A tyrosine set among arginines and lysines marked the binding site on the target, large ribosomal subunit protein eL19 from a Candidatus Woesearchaeota archaeon.

Target sequence: MVNLSSQRRIAASVLRCSPKKVHFNPESSAEIKEVITKADMRQMVKDGVISKRAVKGSSKARVRASRKQKQKGRQSGRGSRKGTKTARLPRKEAWMGRVRAQRRLIRSLKQKGELAKAPYRSLYAKIKGGFFRSRRHITLYIKEHDLKVRQ

Starting minibinder, 67 residues: DDMEDFLNNDDMSREEIKRILRRFQRRLRRYKRIARNPRNSYYVRYYAEFLVDELEMFIDMAKDDLQ

Predicted starting complex, target first:
Amino acid sequence: MVNLSSQRRIAASVLRCSPKKVHFNPESSAEIKEVITKADMRQMVKDGVISKRAVKGSSKARVRASRKQKQKGRQSGRGSRKGTKTARLPRKEAWMGRVRAQRRLIRSLKQKGELAKAPYRSLYAKIKGGFFRSRRHITLYIKEHDLKVRQ
Amino acid sequence: DDMEDFLNNDDMSREEIKRILRRFQRRLRRYKRIARNPRNSYYVRYYAEFLVDELEMFIDMAKDDLQ
């Protein structure tokens, strides 16, 4: 069972239609699940993976009463507000950063030839499970368990 | 999910491993593009980088299995 509700909302935005009118090719659901951006979604539309069902026009009543231009207290700053970034990472993103650092450490050791195939997979699983507090903890663990390849 | 399928399936044939390796490599290129595009939001780019790092490890593992 695949949950595509987020992707359906993105596709609806791209196709400018109701999410109910979005059709996904069921054979490509795994690729649709990985869509993160509208640009990816547009590519999927071009590929025929995602399409819009036939839609009837909707008639618009008249415009709302000539919108008195209400002046909003808008100071500038309506651009993308998230330009500055590192201080605003959520705790989950901080956790992702710690995991990335640990994964990069063991990948570096694997590329140098210092870890064999089996320890590499085992350390990946422990990192994913949250076993290590830091990269230093991994280094100590490798040393204490003698996981490095001997010559 | 391809990653979980790869980790949990001890009996993948060589052709299945080659096929999933190509899927990992294609996804790696896609997420690298997302991460490097400054028009994407900071969180989207950060998450794409996280996925790139993970995919690189799976590509390592798949190549090891083909040796």

That tyrosine, target Y124, lay against binder L7, M57, F58 and M61. Most of the starting interface came from the binder's third helix, which laid F50 on a largely nonpolar patch and offered acidic side chains to the target's basic ones. Every structure and binding outcome here was predicted by computation, not measured. Each design was made from, and compared with, the best one so far, called the incumbent; all mutations were in the binder.

## Design 1: S41→R

Changing S41→R left the predicted hold on the target neither tighter nor looser. Neither side chain made a lasting contact from this loop position. The binder shifted and its Y42 left target L89 at no evident cost, and the starting design remained the incumbent.

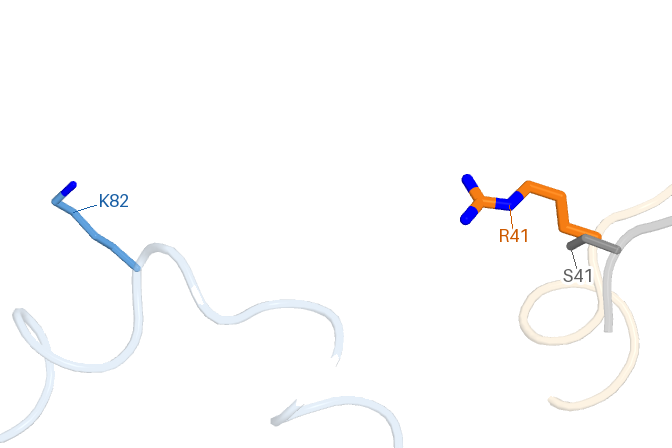
Binder S41→R near target K82, with the old side chain in gray, the new one in orange and the target residue in blue. Dashes in these pictures mark polar contacts in a single prediction; the text goes by what most predictions agree on, which may be fewer bonds.

## Design 2: D53→E

D53→E strengthened predicted binding. On helix 3, both aspartate and glutamate formed salt bridges with target R100 and R104, while elsewhere binder Y42 lost touch with target L89. Glutamate carries the same charge on a chain one methylene longer, so it may have reached the arginines with less strain. This design became the incumbent.

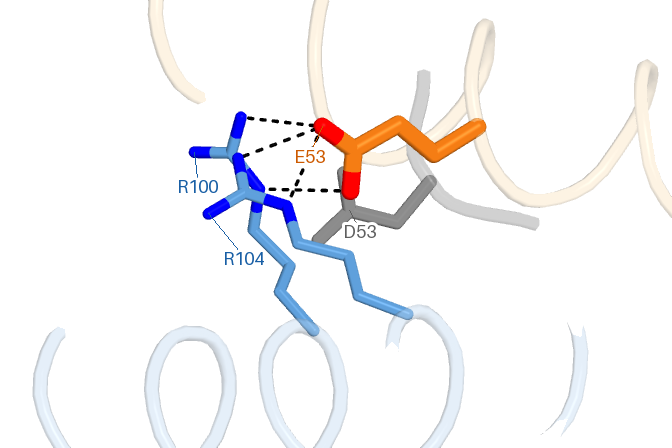
Binder D53→E with target R100 and R104.

## Design 3: M61→I

Introducing M61→I sharply lowered predicted binding. The methionine, late in helix 3, had nestled against target Y120, R121 and Y124; the variant could not be placed reliably, so its contacts were unknown. Isoleucine is also hydrophobic, but shorter and branched near the backbone, which suggested that shape and reach mattered here. M61 stayed.

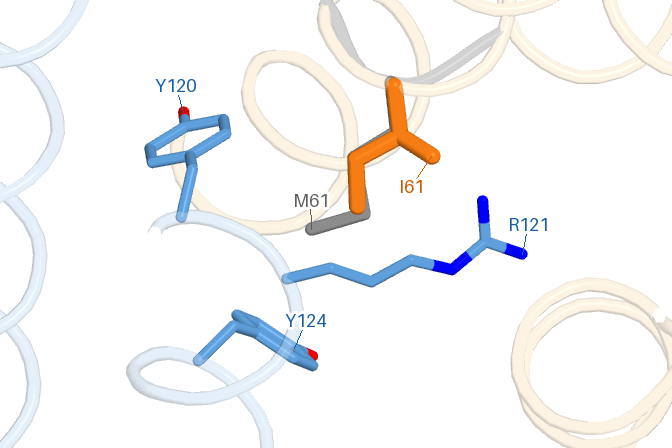
Binder M61→I, laid onto the earlier design's pose, with target Y120, R121 and Y124.

## Design 4: F50→I

With F50→I in place, the binder was predicted to bind worse. From the middle of helix 3, phenylalanine had covered target W95, M96, V99 and R100, whereas isoleucine reached only M96 and R100. The binder also moved, and its E54 stopped resting against target R103. The smaller side chain probably could not fill the patch as the ring had, and F50 was retained.

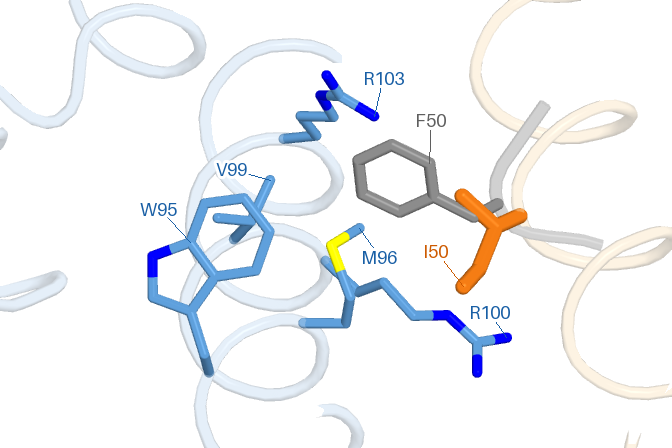
Binder F50→I with target W95, M96, V99, R100 and R103.

## Design 5: Y43→M and D64→E

With Y43→M and D64→E applied together, modelled binding was enhanced. Early in helix 3, the tyrosine had grazed target K92 and M96, and methionine grazed only M96. At the far end, glutamate kept aspartate's salt bridge to target K110 and its contact with K117, and added a bridge to R121.

As the binder resettled, its L7 met target R121, its M57 met target R107, and its M61 backbone hydrogen-bonded to target R121. Binder E56 lost its packing against target R107, and binder D60 let go of target Y120. The added bridge was a plausible source of the gain, but neither mutation was tested alone. Both were carried forward.

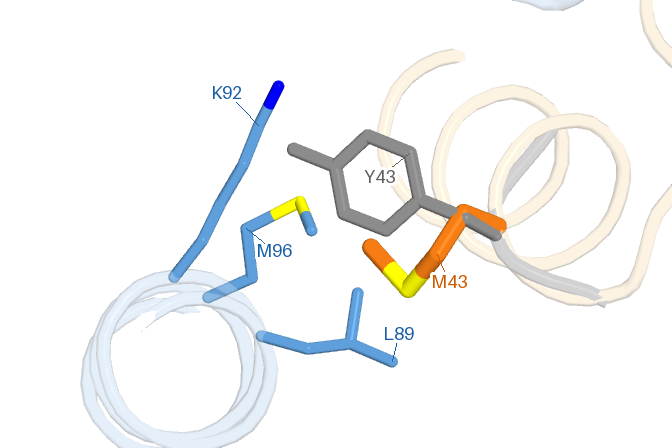
Binder Y43→M with target L89, K92 and M96, the old binder laid onto the new pose.

## Design 6: E53→D

Relative to the incumbent, the reversal E53→D reduced predicted binding. Aspartate still bridged target R100 and R104, although binder M57 lost contact with target R107. Glutamate had now been preferred in two backgrounds, supporting the inference that length mattered even when the charged partners were the same. E53 stayed.

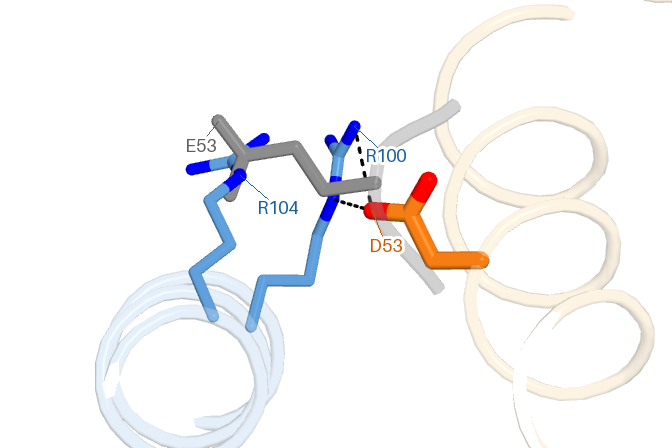
Binder E53→D with target R100 and R104.

## Design 7: M57→D

The change M57→D made the computed hold tighter. This helix 3 methionine had lain against target R103, I106, R107, Y120 and Y124. Aspartate touched less of that surface, but formed a salt bridge with R107 and both leaned on and hydrogen-bonded to Y124. Binder E54 gave up its own hydrogen bond and packing with that tyrosine, and binder L7 traded it for target A125.

Among so many basic residues, a well-placed carboxylate apparently offered more than broad nonpolar contact. D57 joined the incumbent.

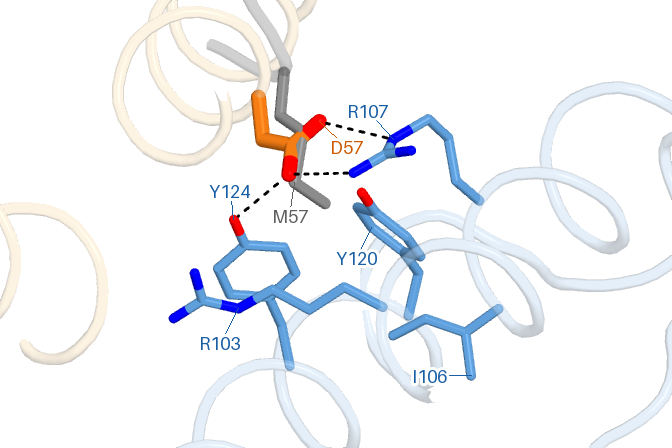
Binder M57→D with target R103, I106, R107, Y120 and Y124.

## Design 8: Y42→R

Y42→R left predicted binding essentially unchanged. At the start of helix 3, tyrosine had rested against target E93 and hydrogen-bonded to it; arginine made a salt bridge to it instead. One favorable interaction seemed to have replaced another of similar worth, and the incumbent stood.

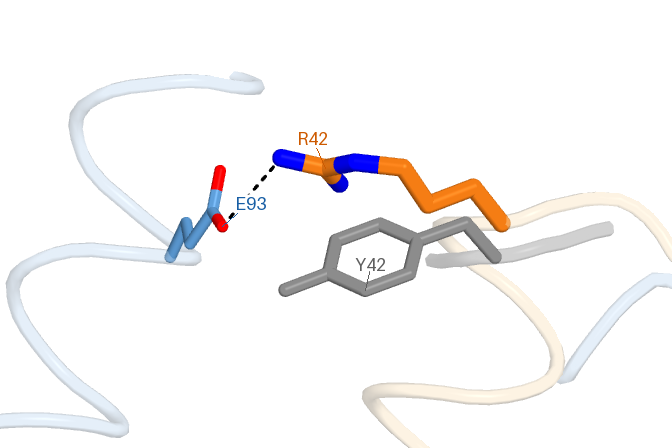
Binder Y42→R with target E93.

## Design 9: K32→R

Introducing K32→R left modelled binding about where it was. This helix 2 position kept its positive charge and had no persistent target partner before or after. The mutation was not kept.

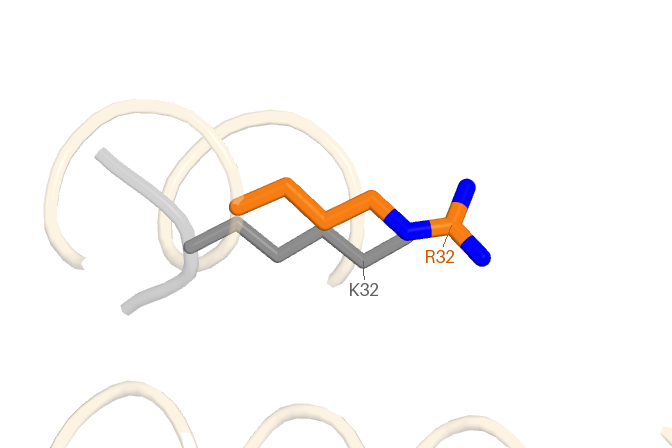
Binder K32→R, with no target residue close enough to draw.

## Design 10: Y46→E and E49→A

With Y46→E and E49→A in place, the binder was expected to bind about equally well. On helix 3, position 46 exchanged aromatic contact with target E93 and M96 for a salt bridge to target R100, which position 49 only brushed as either glutamate or alanine. The binder shifted, bringing its R27, Y31 and Y47 against target E34, I36 and K92, respectively. Gains and losses may have cancelled, though the mutations' separate effects were unknown. Neither was adopted.

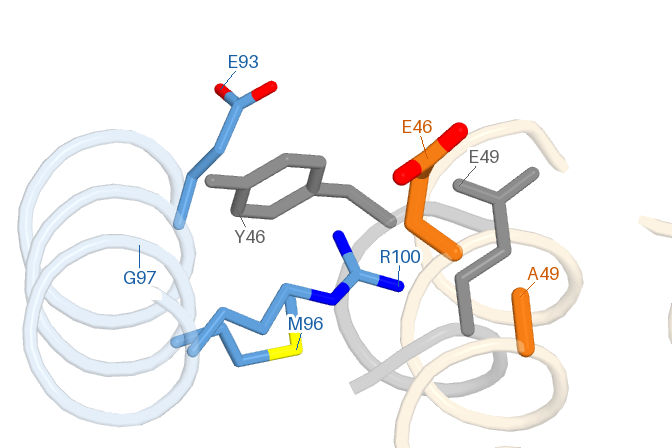
Binder Y46→E and E49→A with target E93, M96, G97 and R100.

## Design 11: R27→Y

With R27→Y applied, predicted binding was maintained. This helix 2 arginine had bridged to target E34 in the starting design, but had no stable partner in the incumbent, and tyrosine found none either. There was probably little left to lose, and R27 stayed.

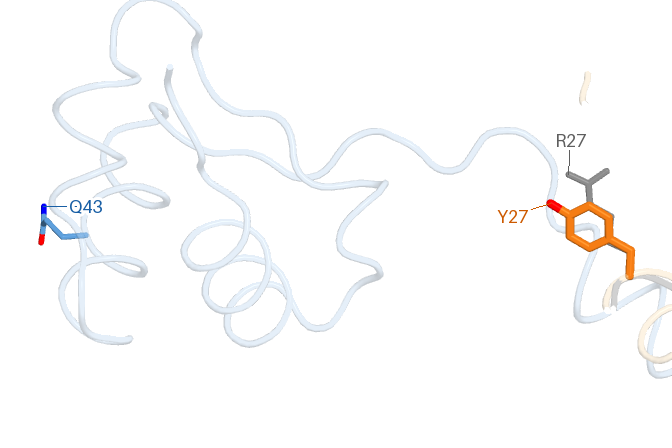
Binder R27→Y near target Q43.

## Design 12: R30→Y

The R30→Y variant did essentially nothing to computed binding. Arginine on helix 2 had lain against target M44, while tyrosine made no lasting contact and the binder changed position. The M44 contact therefore looked dispensable. The incumbent was unchanged.

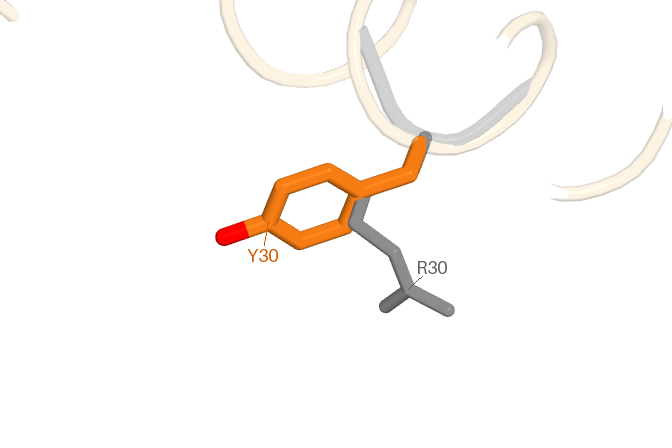
Binder R30→Y, the old binder laid onto the new pose, with no target residue near enough to draw.

## Design 13: M61→Q

Changing M61→Q made the predicted hold far looser. Glutamine still touched target Y120 and hydrogen-bonded to R121, but lacked methionine's packing against R121 and Y124. In the altered pose, binder D57 moved its hydrogen bond from target Y124 to Y120, and binder E64 lost its bridge to target R121.

Glutamine has roughly methionine's length but is polar; isoleucine had been nonpolar but differently shaped. Together they implied that this position needed both flexible reach and a hydrophobic tip. M61 was retained.

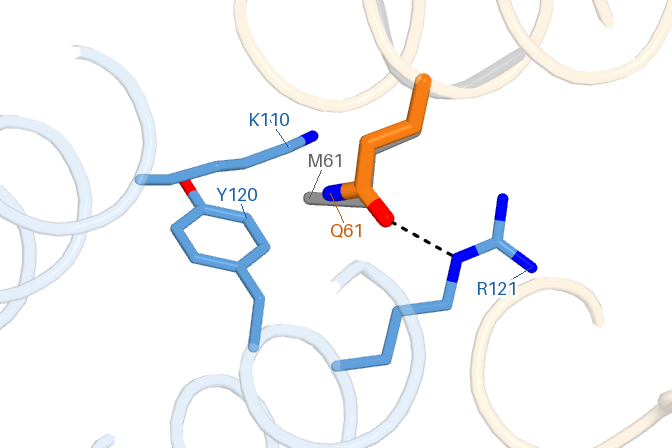
Binder M61→Q with target K110, Y120 and R121, the old binder laid onto the new pose.

## Design 14: I34→H

I34→H left predicted binding much the same. The isoleucine on helix 2 had only skimmed target E31, and histidine had no regular partner once the binder shifted. So faint a contact presumably contributed little, and the incumbent stood.

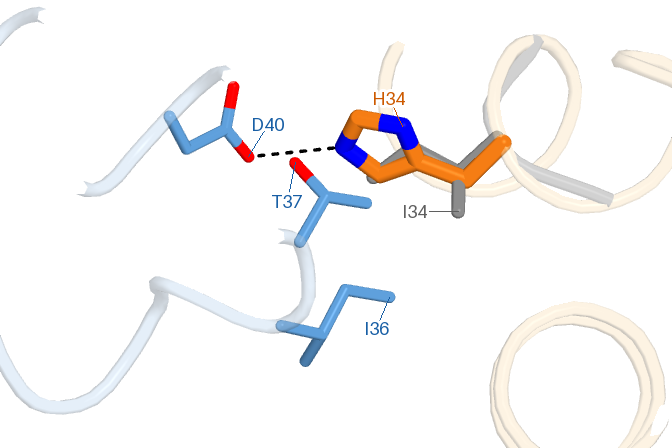
Binder I34→H near target I36, T37 and D40, the old binder laid onto the new pose.

## Design 15: R26→H

Introducing R26→H left expected binding intact. A glancing contact with target D40 disappeared and the pose moved, but as elsewhere on helix 2, this seemed to matter little. The mutation was not carried forward.

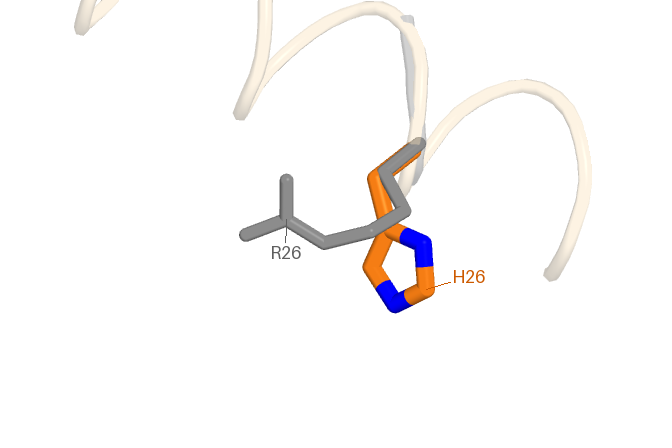
Binder R26→H, the old binder laid onto the new pose, with no target residue within drawing range.

## Design 16: E54→K

With E54→K in place, the binder was predicted to bind far worse. In the middle of helix 3, glutamate had lain along target R103 and formed salt bridges with it and with target K128. No trustworthy pose emerged for the variant, but reversing the charge likely turned those attractions into repulsion. E54 stayed.

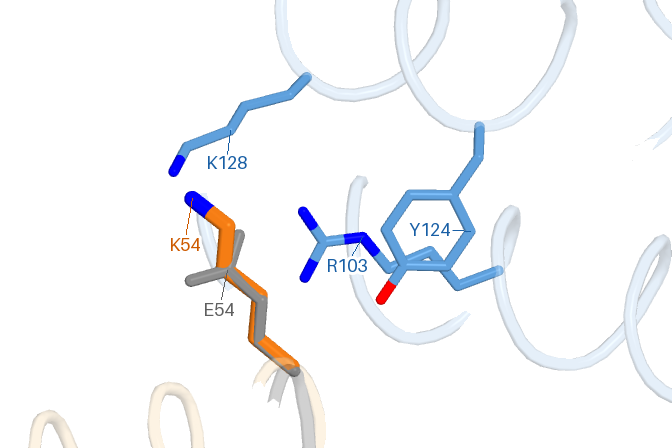
Binder E54→K, laid onto the earlier design's pose, with target R103, Y124 and K128.

## The resulting binder and the target's preferences

The best overall was design 7, which carried Y43→M, D53→E, M57→D and D64→E. It was predicted to bind far better than the starting design, with a confidently modelled interface.

Final sequence: DDMEDFLNNDDMSREEIKRILRRFQRRLRRYKRIARNPRNSYMVRYYAEFLVEELEDFIDMAKEDLQ

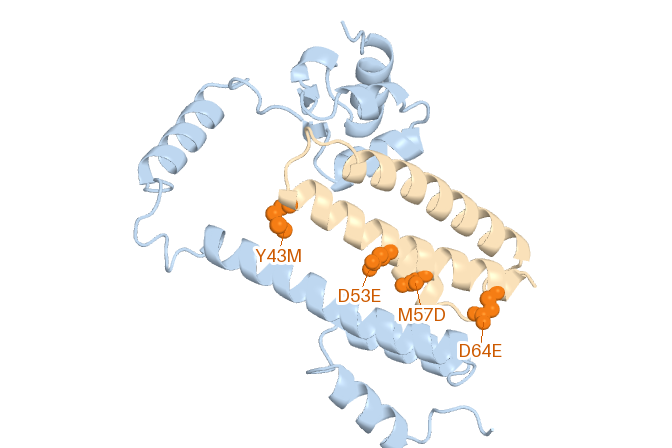
The whole final complex, with the target in pale blue, the binder in pale orange and the side chains that differ from the start as orange spheres.

The predictions favored an acidic face on helix 3, matched to the target's basic surface. Binder position 53 did better with glutamate than aspartate opposite target R100, and position 57 did better with aspartate than methionine beside target R107 and Y124. Binder E54 paired with target R103 and K128. Binder E64 and D65 extended the pattern to target K110, K117 and R121, although E64 was tested only together with M43, and D65 was never varied.

They also favored two hydrophobic anchors in the binder: an aromatic ring at position 50, over target W95, M96 and V99, and a long, unbranched, nonpolar side chain at position 61, against target Y120, R121 and Y124. The substitutions tried on helix 2, at binder positions 41 and 42, and jointly at 46 and 49 made little predicted difference. The changes to avoid, by these predictions, were a smaller branched residue at 50, a shorter acid at 53 and, above all, a positive charge at 54 or a branched or polar replacement for methionine at 61.